# Nanobody replacements against a RelE/ParE family toxin

The target is a type II toxin-antitoxin system RelE/ParE family toxin from Bacteroidota.

Target sequence: MHFKIKISSKAIEDIQLASRWYNQQKNELGNHFKISIKNQIEFLSKSPNAFSIKYKNIRCSPVSGFPFLIHYKLIKNKATIQILAIFHTSRNPSIWKKRSESK

Starting nanobody, numbered sequentially along the chain: EVQLVESGGGLVQAGDSLRLSCTASGRTSGIYNMAWFRQAPGKEREFVSVILRALGITDYADSVRGRFSISADSAKNTVYLQMNSLKPEDTAVYYCAVDGDYELPLSRPASSYDHWGQGTQVTVSS

Computed backbone of the complex, before any changes:
Amino acid sequence: MHFKIKISSKAIEDIQLASRWYNQQKNELGNHFKISIKNQIEFLSKSPNAFSIKYKNIRCSPVSGFPFLIHYKLIKNKATIQILAIFHTSRNPSIWKKRSESK
Amino acid sequence: EVQLVESGGGLVQAGDSLRLSCTASGRTSGIYNMAWFRQAPGKEREFVSVILRALGITDYADSVRGRFSISADSAKNTVYLQMNSLKPEDTAVYYCAVDGDYELPLSRPASSYDHWGQGTQVTVSS
Repeated sequence: MHFKIKISSKAIEDIQLASRWYNQQKNELGNHFKISIKNQIEFLSKSPNAFSIKYKNIRCSPVSGFPFLIHYKLIKNKATIQILAIFHTSRNPSIWKKRSESK
Repeated sequence: EVQLVESGGGLVQAGDSLRLSCTASGRTSGIYNMAWFRQAPGKEREFVSVILRALGITDYADSVRGRFSISADSAKNTVYLQMNSLKPEDTAVYYCAVDGDYELPLSRPASSYDHWGQGTQVTVSS
């Protein structure tokens, strides 16, 4: 059973910003980042409960090969995963909570 | 407030290739899915292809899969539709459309798209 994925506009901006930064560090690295994000989202669609709730009904999934977490909410009665943010693992948790309240 | 302009249509022979462009202008923040649709005379508008630009994820109608390729310009708000091995049944007005909601799997129904261009004619003669 595959869950539907909804990606917030702010999460898309997170992906674009990180991808641009990685491309500036090494050619093609931003593309590798996007591929890792895509692969992890596909995994979550099949295994939405794989990661426990960290805060405010939000779960955090690591991104293979990159120091980023996918912050997502599981809406079980609609079989939907809502991707809210993609943050570097060093981000302060107060920033996580502020993002979750604004949107 | 977003404006979409298609270009690159024309008259070609069966087997030829053609490349369509769609450029978005105006308020372009929040334009994430860009799609191509087409409408032949007397038929309903049908889905051709879509790209989620942020992740490079694409989808194609079965009738064009393997012949058409959608891509995005990273430096511009432009998407392209490369159409190879064109057939007379590809004759249609081709429309560009955008959607501000990112969902996976990518949406195919025309009703999911908020803004549309005016279209560009593609005619494939036998």

All structures and effects described here come from prediction, and none has been measured.

## Y32K/D101H

Y32K/D101H is expected to help. In the binder's CDR1, Tyr32 rests against target Ser9 and Ile12, whereas Lys32 has no lasting contact. Neither Asp101 nor His101 in CDR3 engages the target steadily.

The binder repositions, and CDR2 forms backbone hydrogen bonds from Ala54 to target Gln16 and from Leu55 to target Lys34. Leu55 also trades target Ile37 for Ile12, which Ala54 leaves. The gain may come from this reseating, and the pair becomes the running best.

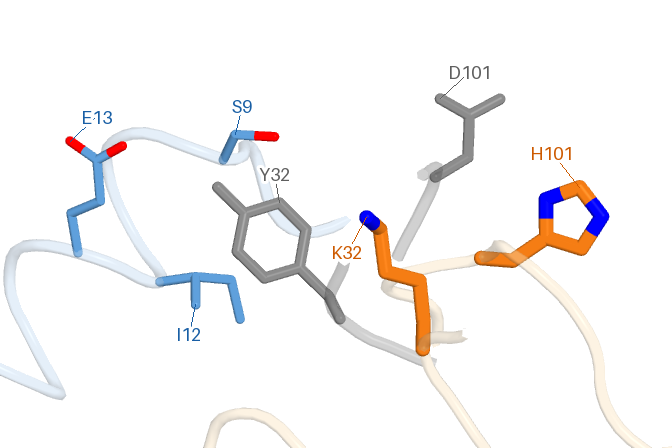
Y32K/D101H near target Ser9, Ile12 and Glu13, with old side chains gray, new ones orange and target residues blue. The close-ups each come from a single predicted structure, whose polar contacts are dashed; a bond that most other predictions lack is treated as absent in the text.

## L55F/L104N/L106F

Computed binding goes down sharply with L55F/L104N/L106F. In the running best, binder Leu55 lies against target Ile12, Ile15 and Lys34, while Leu106 grazes Lys38. Binder Leu104 pairs its backbone with target strand residue Ile5 and packs against Ile5, Ile7 and Ile41. The variant has no reliable placement. Polar asparagine seems ill suited to those isoleucines, though either phenylalanine could also crowd the interface.

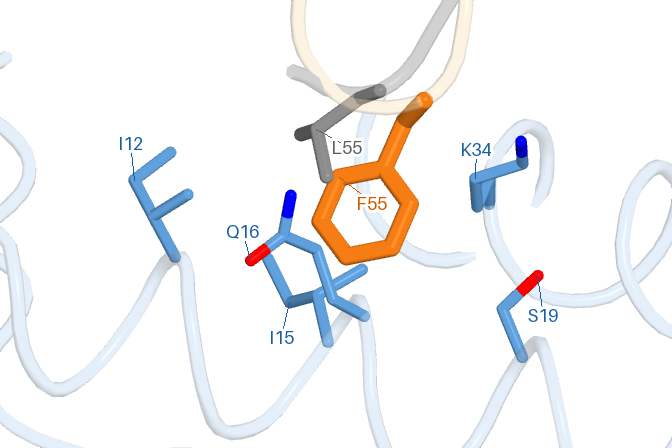
L55F, laid onto the earlier pose, near target Ile12, Ile15 and Lys34.

## Y102W/L106V

Y102W/L106V is predicted to be very damaging. Binder Tyr102 makes a backbone-to-backbone hydrogen bond with target Ile7 and packs against Ile7, Ser9 and Ile12. With tryptophan there and a shorter side chain at 106, the model cannot settle on a pose. The indole may be too large to sit beside the target's strand.

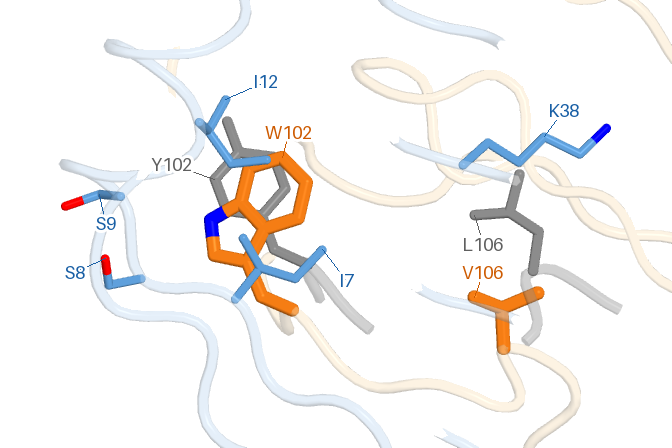
Y102W/L106V near target Ile7, Ser9, Ile12 and Lys38.

## E103S/L104F

E103S/L104F is computed to be unfavorable. Binder Glu103 leans on target Lys6, but serine only brushes Ile5 and Lys6. Binder Phe104 reaches the same isoleucines as leucine, yet the backbone bond to target Ile5 is gone. Hydrophobic contact apparently does not make up for weaker strand pairing and the missing acidic side chain.

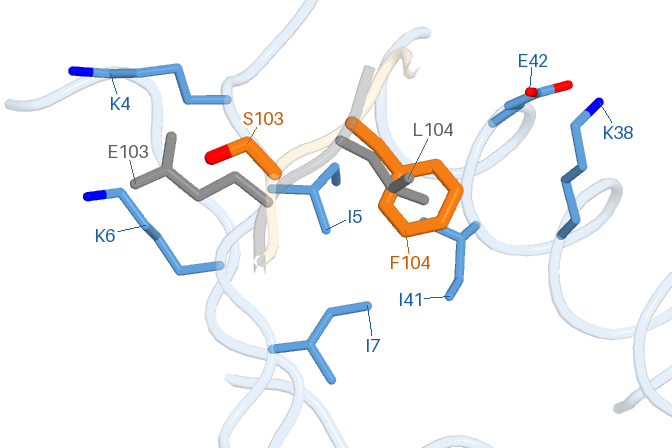
E103S/L104F beside target Lys4 through Ile7 and Ile41.

## Y102L/E103W/L104Y

Y102L/E103W/L104Y is expected to hurt badly. It rewrites the whole CDR3 stretch that runs along target Ile5 to Ile7, and no dependable pose remains. Adjacent large aromatics might obstruct the close approach that backbone pairing needs, but the replacements cannot be judged separately.

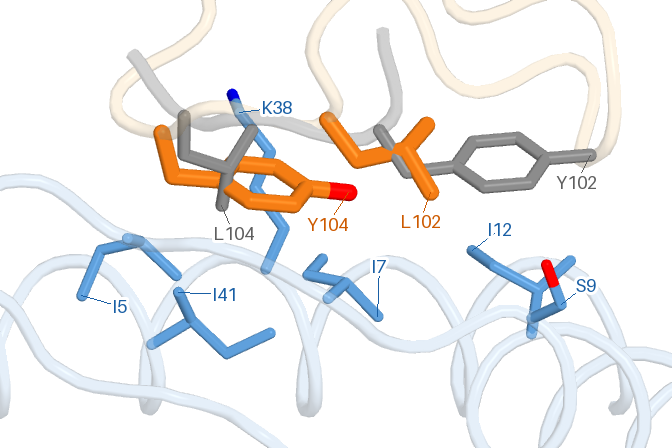
Y102L and L104Y near target Ile5, Ile7, Ile12 and Ile41.

## Y102R/L106W

With Y102R/L106W, computed binding falls steeply. Arginine puts a charge where binder Tyr102 covers nonpolar target Ile7 and Ile12, and tryptophan adds bulk at binder position 106, near target Lys38. Either could be disruptive, and the binder's placement is too uncertain to tell which.

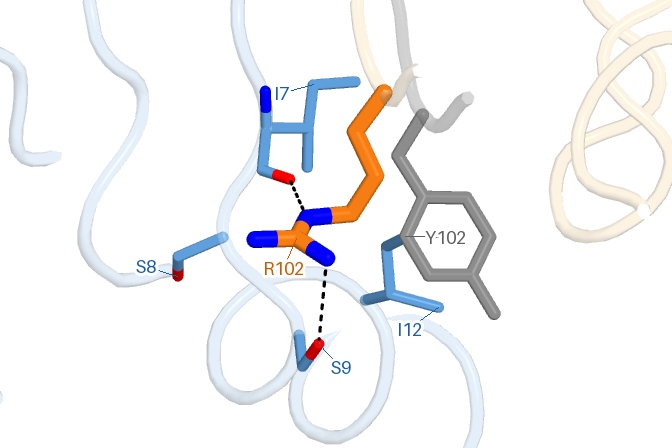
Y102R near target Ile7, Ser9 and Ile12.

## A54V/L104E

A54V/L104E is predicted to be damaging. Binder Val54 packs against target Ile12 and Gln16, in place of alanine's backbone bond to Gln16. Binder Glu104, however, gives up leucine's packing and its bond to target Ile5, merely skimming Ile5 and Lys6.

The pose moves, and although binder Glu103 gains a backbone bond to target Lys6, binder Tyr102 lets go of Ile7. A carboxylate probably suits the isoleucine patch poorly enough to disturb the strand pairing.

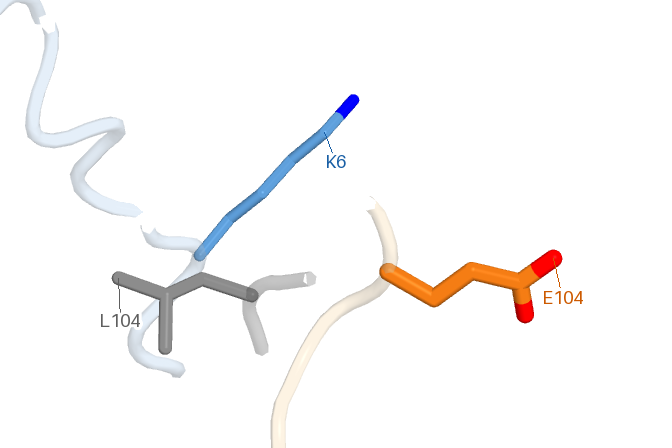
L104E near target Lys6, with the old binder laid onto the new pose.

## T58I/L106I

T58I/L106I is computed to be strongly unfavorable. Binder Thr58 and Leu106 each make only glancing contact with target Lys38, yet the variant cannot be placed with confidence. Such marginal contacts do not explain so large a loss; an effect on loop shape is possible.

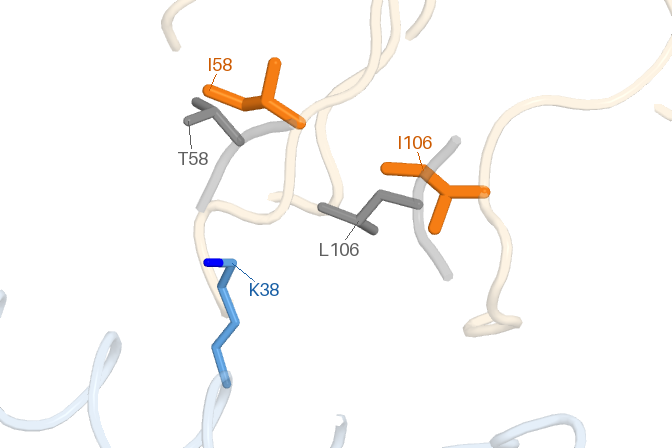
T58I/L106I near target Lys38.

## Y102T/E103D

Computed binding drops a long way for Y102T/E103D. Threonine offers target Ile7 and Ile12 less nonpolar surface than binder Tyr102 does. Aspartate keeps the charge of binder Glu103 but shortens its reach and generally favors strands less. No reliable pose emerges, so both explanations remain tentative.

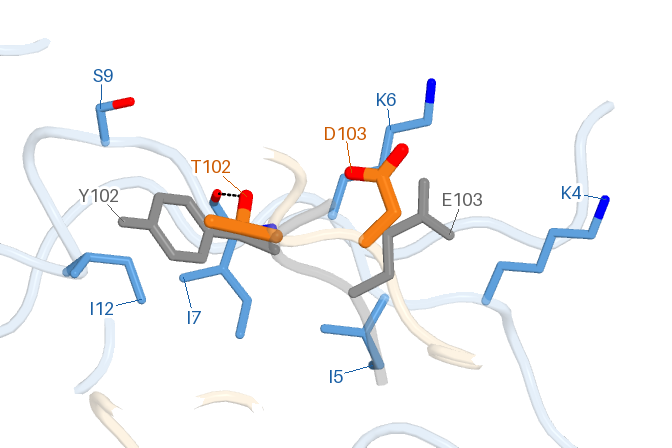
Y102T/E103D near target Lys4, Lys6, Ile7 and Ile12.

## A54V/Y102V

A54V/Y102V is predicted to be advantageous. Binder Val54 exchanges alanine's backbone bond to target Gln16 for one to Lys34, and nestles against Ile12, Ile15 and Gln16. Binder Val102 loses tyrosine's contact with target Ser9 but keeps the Ile7 backbone bond and the packing on Ile7 and Ile12. Meanwhile, binder Leu55 relinquishes Ile12 and its Lys34 bond, and Leu104 leaves Ile7.

Valine plausibly fills more of the helix surface at 54 and suits the extended backbone at 102. Neither replacement is tested alone, and both enter the running best.

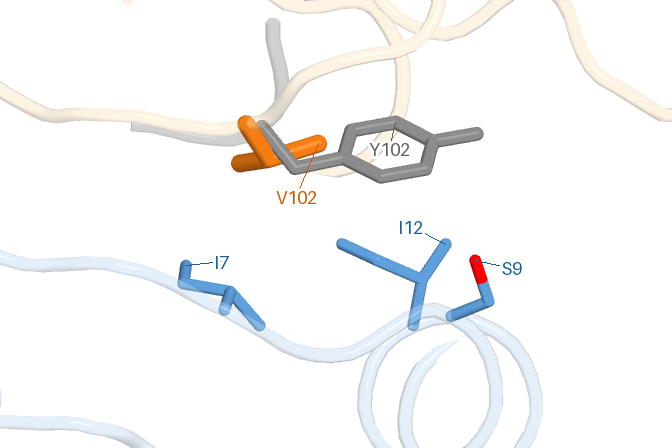
Y102V near target Ile7, Ser9 and Ile12.

## L55I/V102T

L55I/V102T is expected to hurt considerably. Binder Ile55 keeps leucine's contacts with target Ile15 and Lys34 but misses Ile37. Binder Thr102, though shaped like valine, loses the bond to target Ile7 and hardly reaches the surface.

As the pose shifts, binder Leu104 loses its bond to target Ile5, Val54 its bond to Lys34, and Glu103 the salt bridge it makes with Lys4 in the running best. Even modest changes of branching and polarity seem able to unseat both loops.

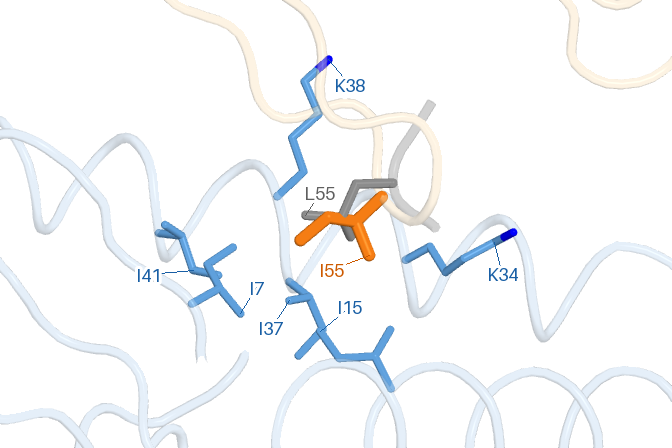
L55I near target Ile15, Lys34 and Ile37.

## L55I/I57V/V102E

Computed binding goes down with L55I/I57V/V102E. Binder Ile55 retains only target Ile15, and Glu102 abandons Ile7 and Ile12 for Ser9. In the altered pose, binder Val57 adds target Ile5, Ile7 and Ile41 to the Lys38 contact that isoleucine makes, and binder Thr58 hydrogen-bonds to target Glu42. These gains appear not to offset the loss of CDR3's strand pairing and its salt bridge to target Lys4.

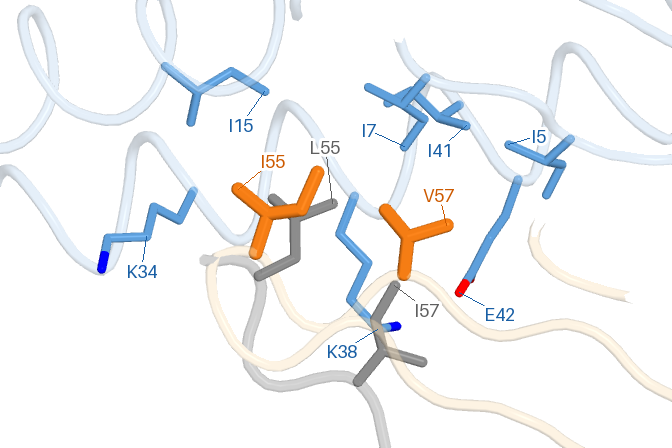
L55I/I57V near target Ile5, Ile7, Ile15, Lys38 and Ile41.

## L55F/E103G/L104Q

L55F/E103G/L104Q is computed to be highly unfavorable. Glycine removes the binder's partner for target Lys4 and makes the backbone more flexible, glutamine brings an amide to target Ile5, and phenylalanine enlarges the side chain facing target Ile15 and Ile37. Any of these might account for the lack of a settled pose.

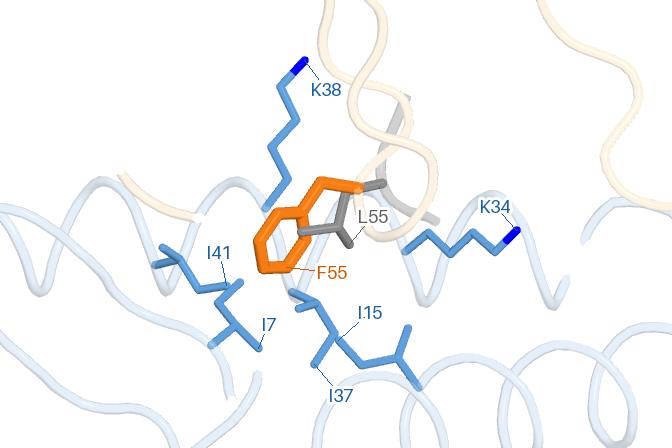
L55F, laid onto the earlier pose, near target Ile15, Lys34 and Ile37.

## I57Q/E103Y/L104E

The prediction for I57Q/E103Y/L104E is severe damage. Binder Ile57, which packs against target Lys38, turns polar, and the acidic side chain effectively moves from 103 to 104. No trustworthy pose results. Neighbors in a strand point opposite ways, so the charge would probably face target Ile5 instead of Lys4.

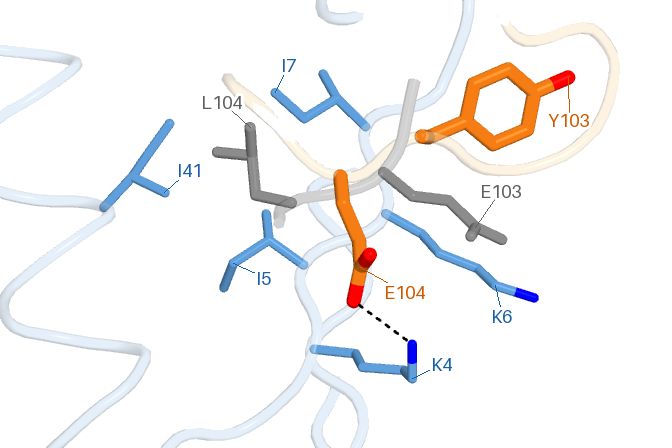
E103Y/L104E beside target Lys4 through Ile7.

## K32Y/V54I/L104D

K32Y/V54I/L104D sends computed binding far down. Binder Tyr32 touches target Ile12, as Lys32 does in the running best. Binder Ile54 keeps target Ile15 and Gln16 but loses Ile12 and the Lys34 bond. Binder Asp104 leaves target Ile5 for Lys6, the pose shifts, and Val102 releases Ile7 and Ile12. As with L104E, an acid at 104 accompanies the loss of strand pairing, suggesting a mismatch there.

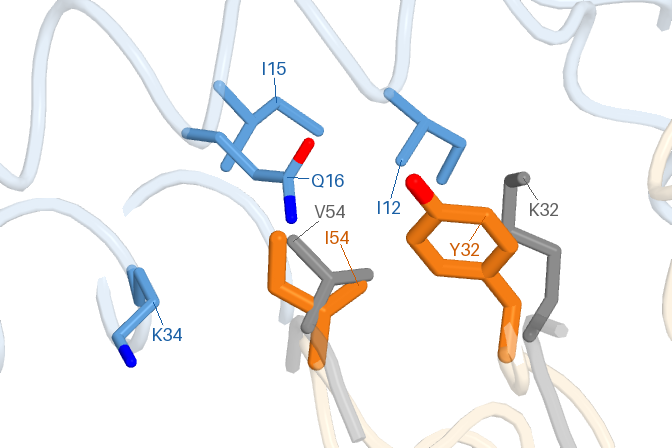
V54I and K32Y near target Ile12, Ile15, Gln16 and Lys34.

## K32L/D99P/S107P

K32L/D99P/S107P is computed to be favorable. Binder Leu32 drops lysine's contact with target Ile12, and positions 99 and 107 have no steady target contact before or after. Binder Val54 and Leu55 disengage from target Lys34, Glu103 leaves Lys6, and binder Arg53 comes near the like-charged Lys34.

The contacts do not explain the gain, though the prolines may stiffen CDR3 in a suitable shape. All three replacements join the running best.

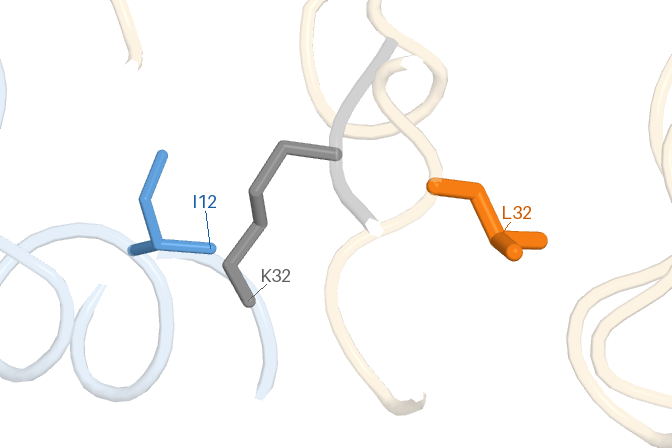
K32L near target Ile12.

## V102P/L104N

V102P/L104N is predicted to do heavy damage. It alters both binder residues that pair with the target's strand, at Ile7 and Ile5, and the binder finds no convincing position. Proline lacks a backbone NH and fits strands poorly, while asparagine removes nonpolar packing, so both probably contribute.

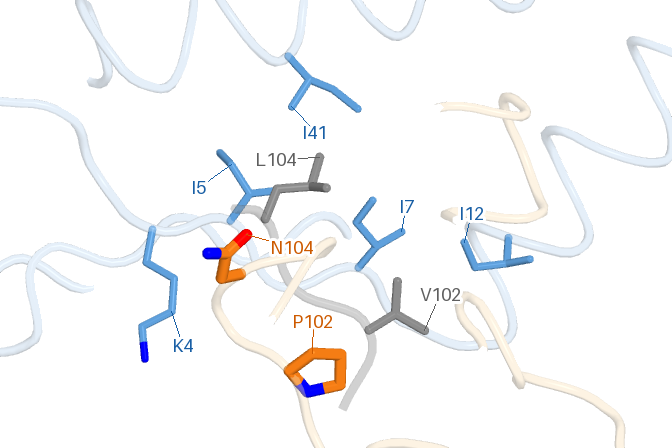
V102P/L104N, laid onto the earlier pose, near target Ile5, Ile7 and Ile12.

## I31S/V102I/E103S

I31S/V102I/E103S is expected to hurt a great deal. Binder Ile102 preserves valine's backbone bond and packing. Binder Ser31, however, swaps isoleucine's contact with target Ile12 for a hydrogen bond to Gln16, and Ser103 forfeits the Lys4 salt bridge, only grazing the strand. The serines are the likelier cause, although neither is isolated.

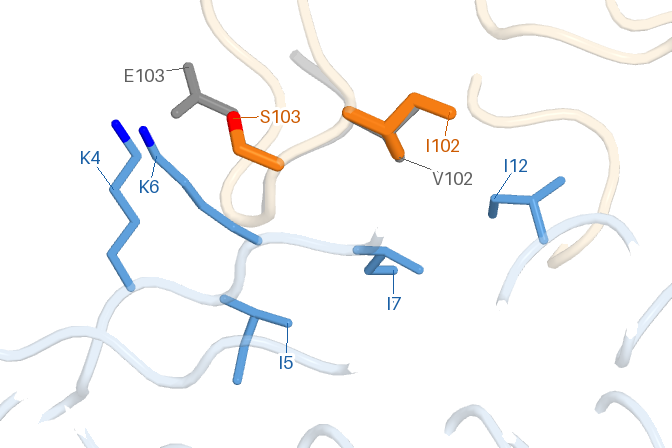
V102I/E103S beside target Lys4 through Ile7 and Ile12.

## What this target wants from a binder

The best design overall carries Y32L/A54V/D99P/D101H/Y102V/S107P. Its computed binding is far above that of the starting nanobody, and its interface is modelled with confidence.

Final sequence: EVQLVESGGGLVQAGDSLRLSCTASGRTSGILNMAWFRQAPGKEREFVSVILRVLGITDYADSVRGRFSISADSAKNTVYLQMNSLKPEDTAVYYCAVPGHVELPLPRPASSYDHWGQGTQVTVSS

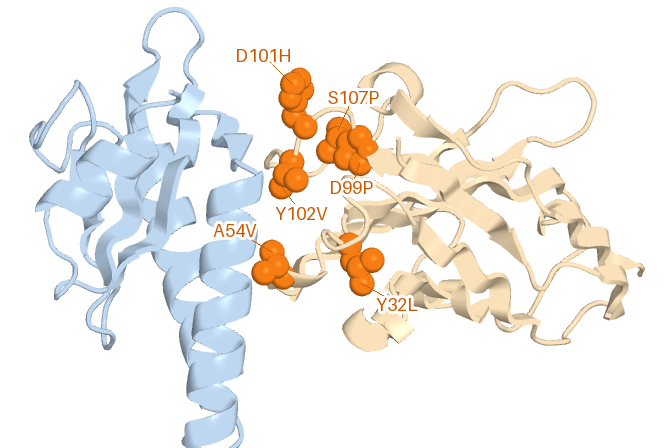
The whole final complex, with the target pale blue, the binder pale orange and side chains that differ from the start as orange spheres.

The predictions favor a CDR3 that pairs with the target's strand, through backbone bonds from binder 102 to Ile7 and from binder 104 to Ile5. Position 102 suits a largely nonpolar side chain against target Ile7 and Ile12, with valine in the best design. Position 103 favors glutamate, which reaches target Lys4, and position 104 favors leucine against Ile5.

On the target's helices, the predictions favor aliphatic side chains: binder Ile31 against Ile12, Val54 against Ile12, Ile15 and Gln16, Leu55 against Ile15 and Ile37, and Ile57 against Lys38. Binder Gly30 adds a backbone bond to target Gln16. Replacements with little direct contact may help too, as the set including the prolines at 99 and 107 suggests.

The predictions argue against charged or small polar residues at 102, polar or aromatic ones at 104, proline within the paired stretch, and replacing binder Leu55, Glu103 or Leu106. Because every trial combines replacements, these preferences are inferred from patterns and are not established for any single position.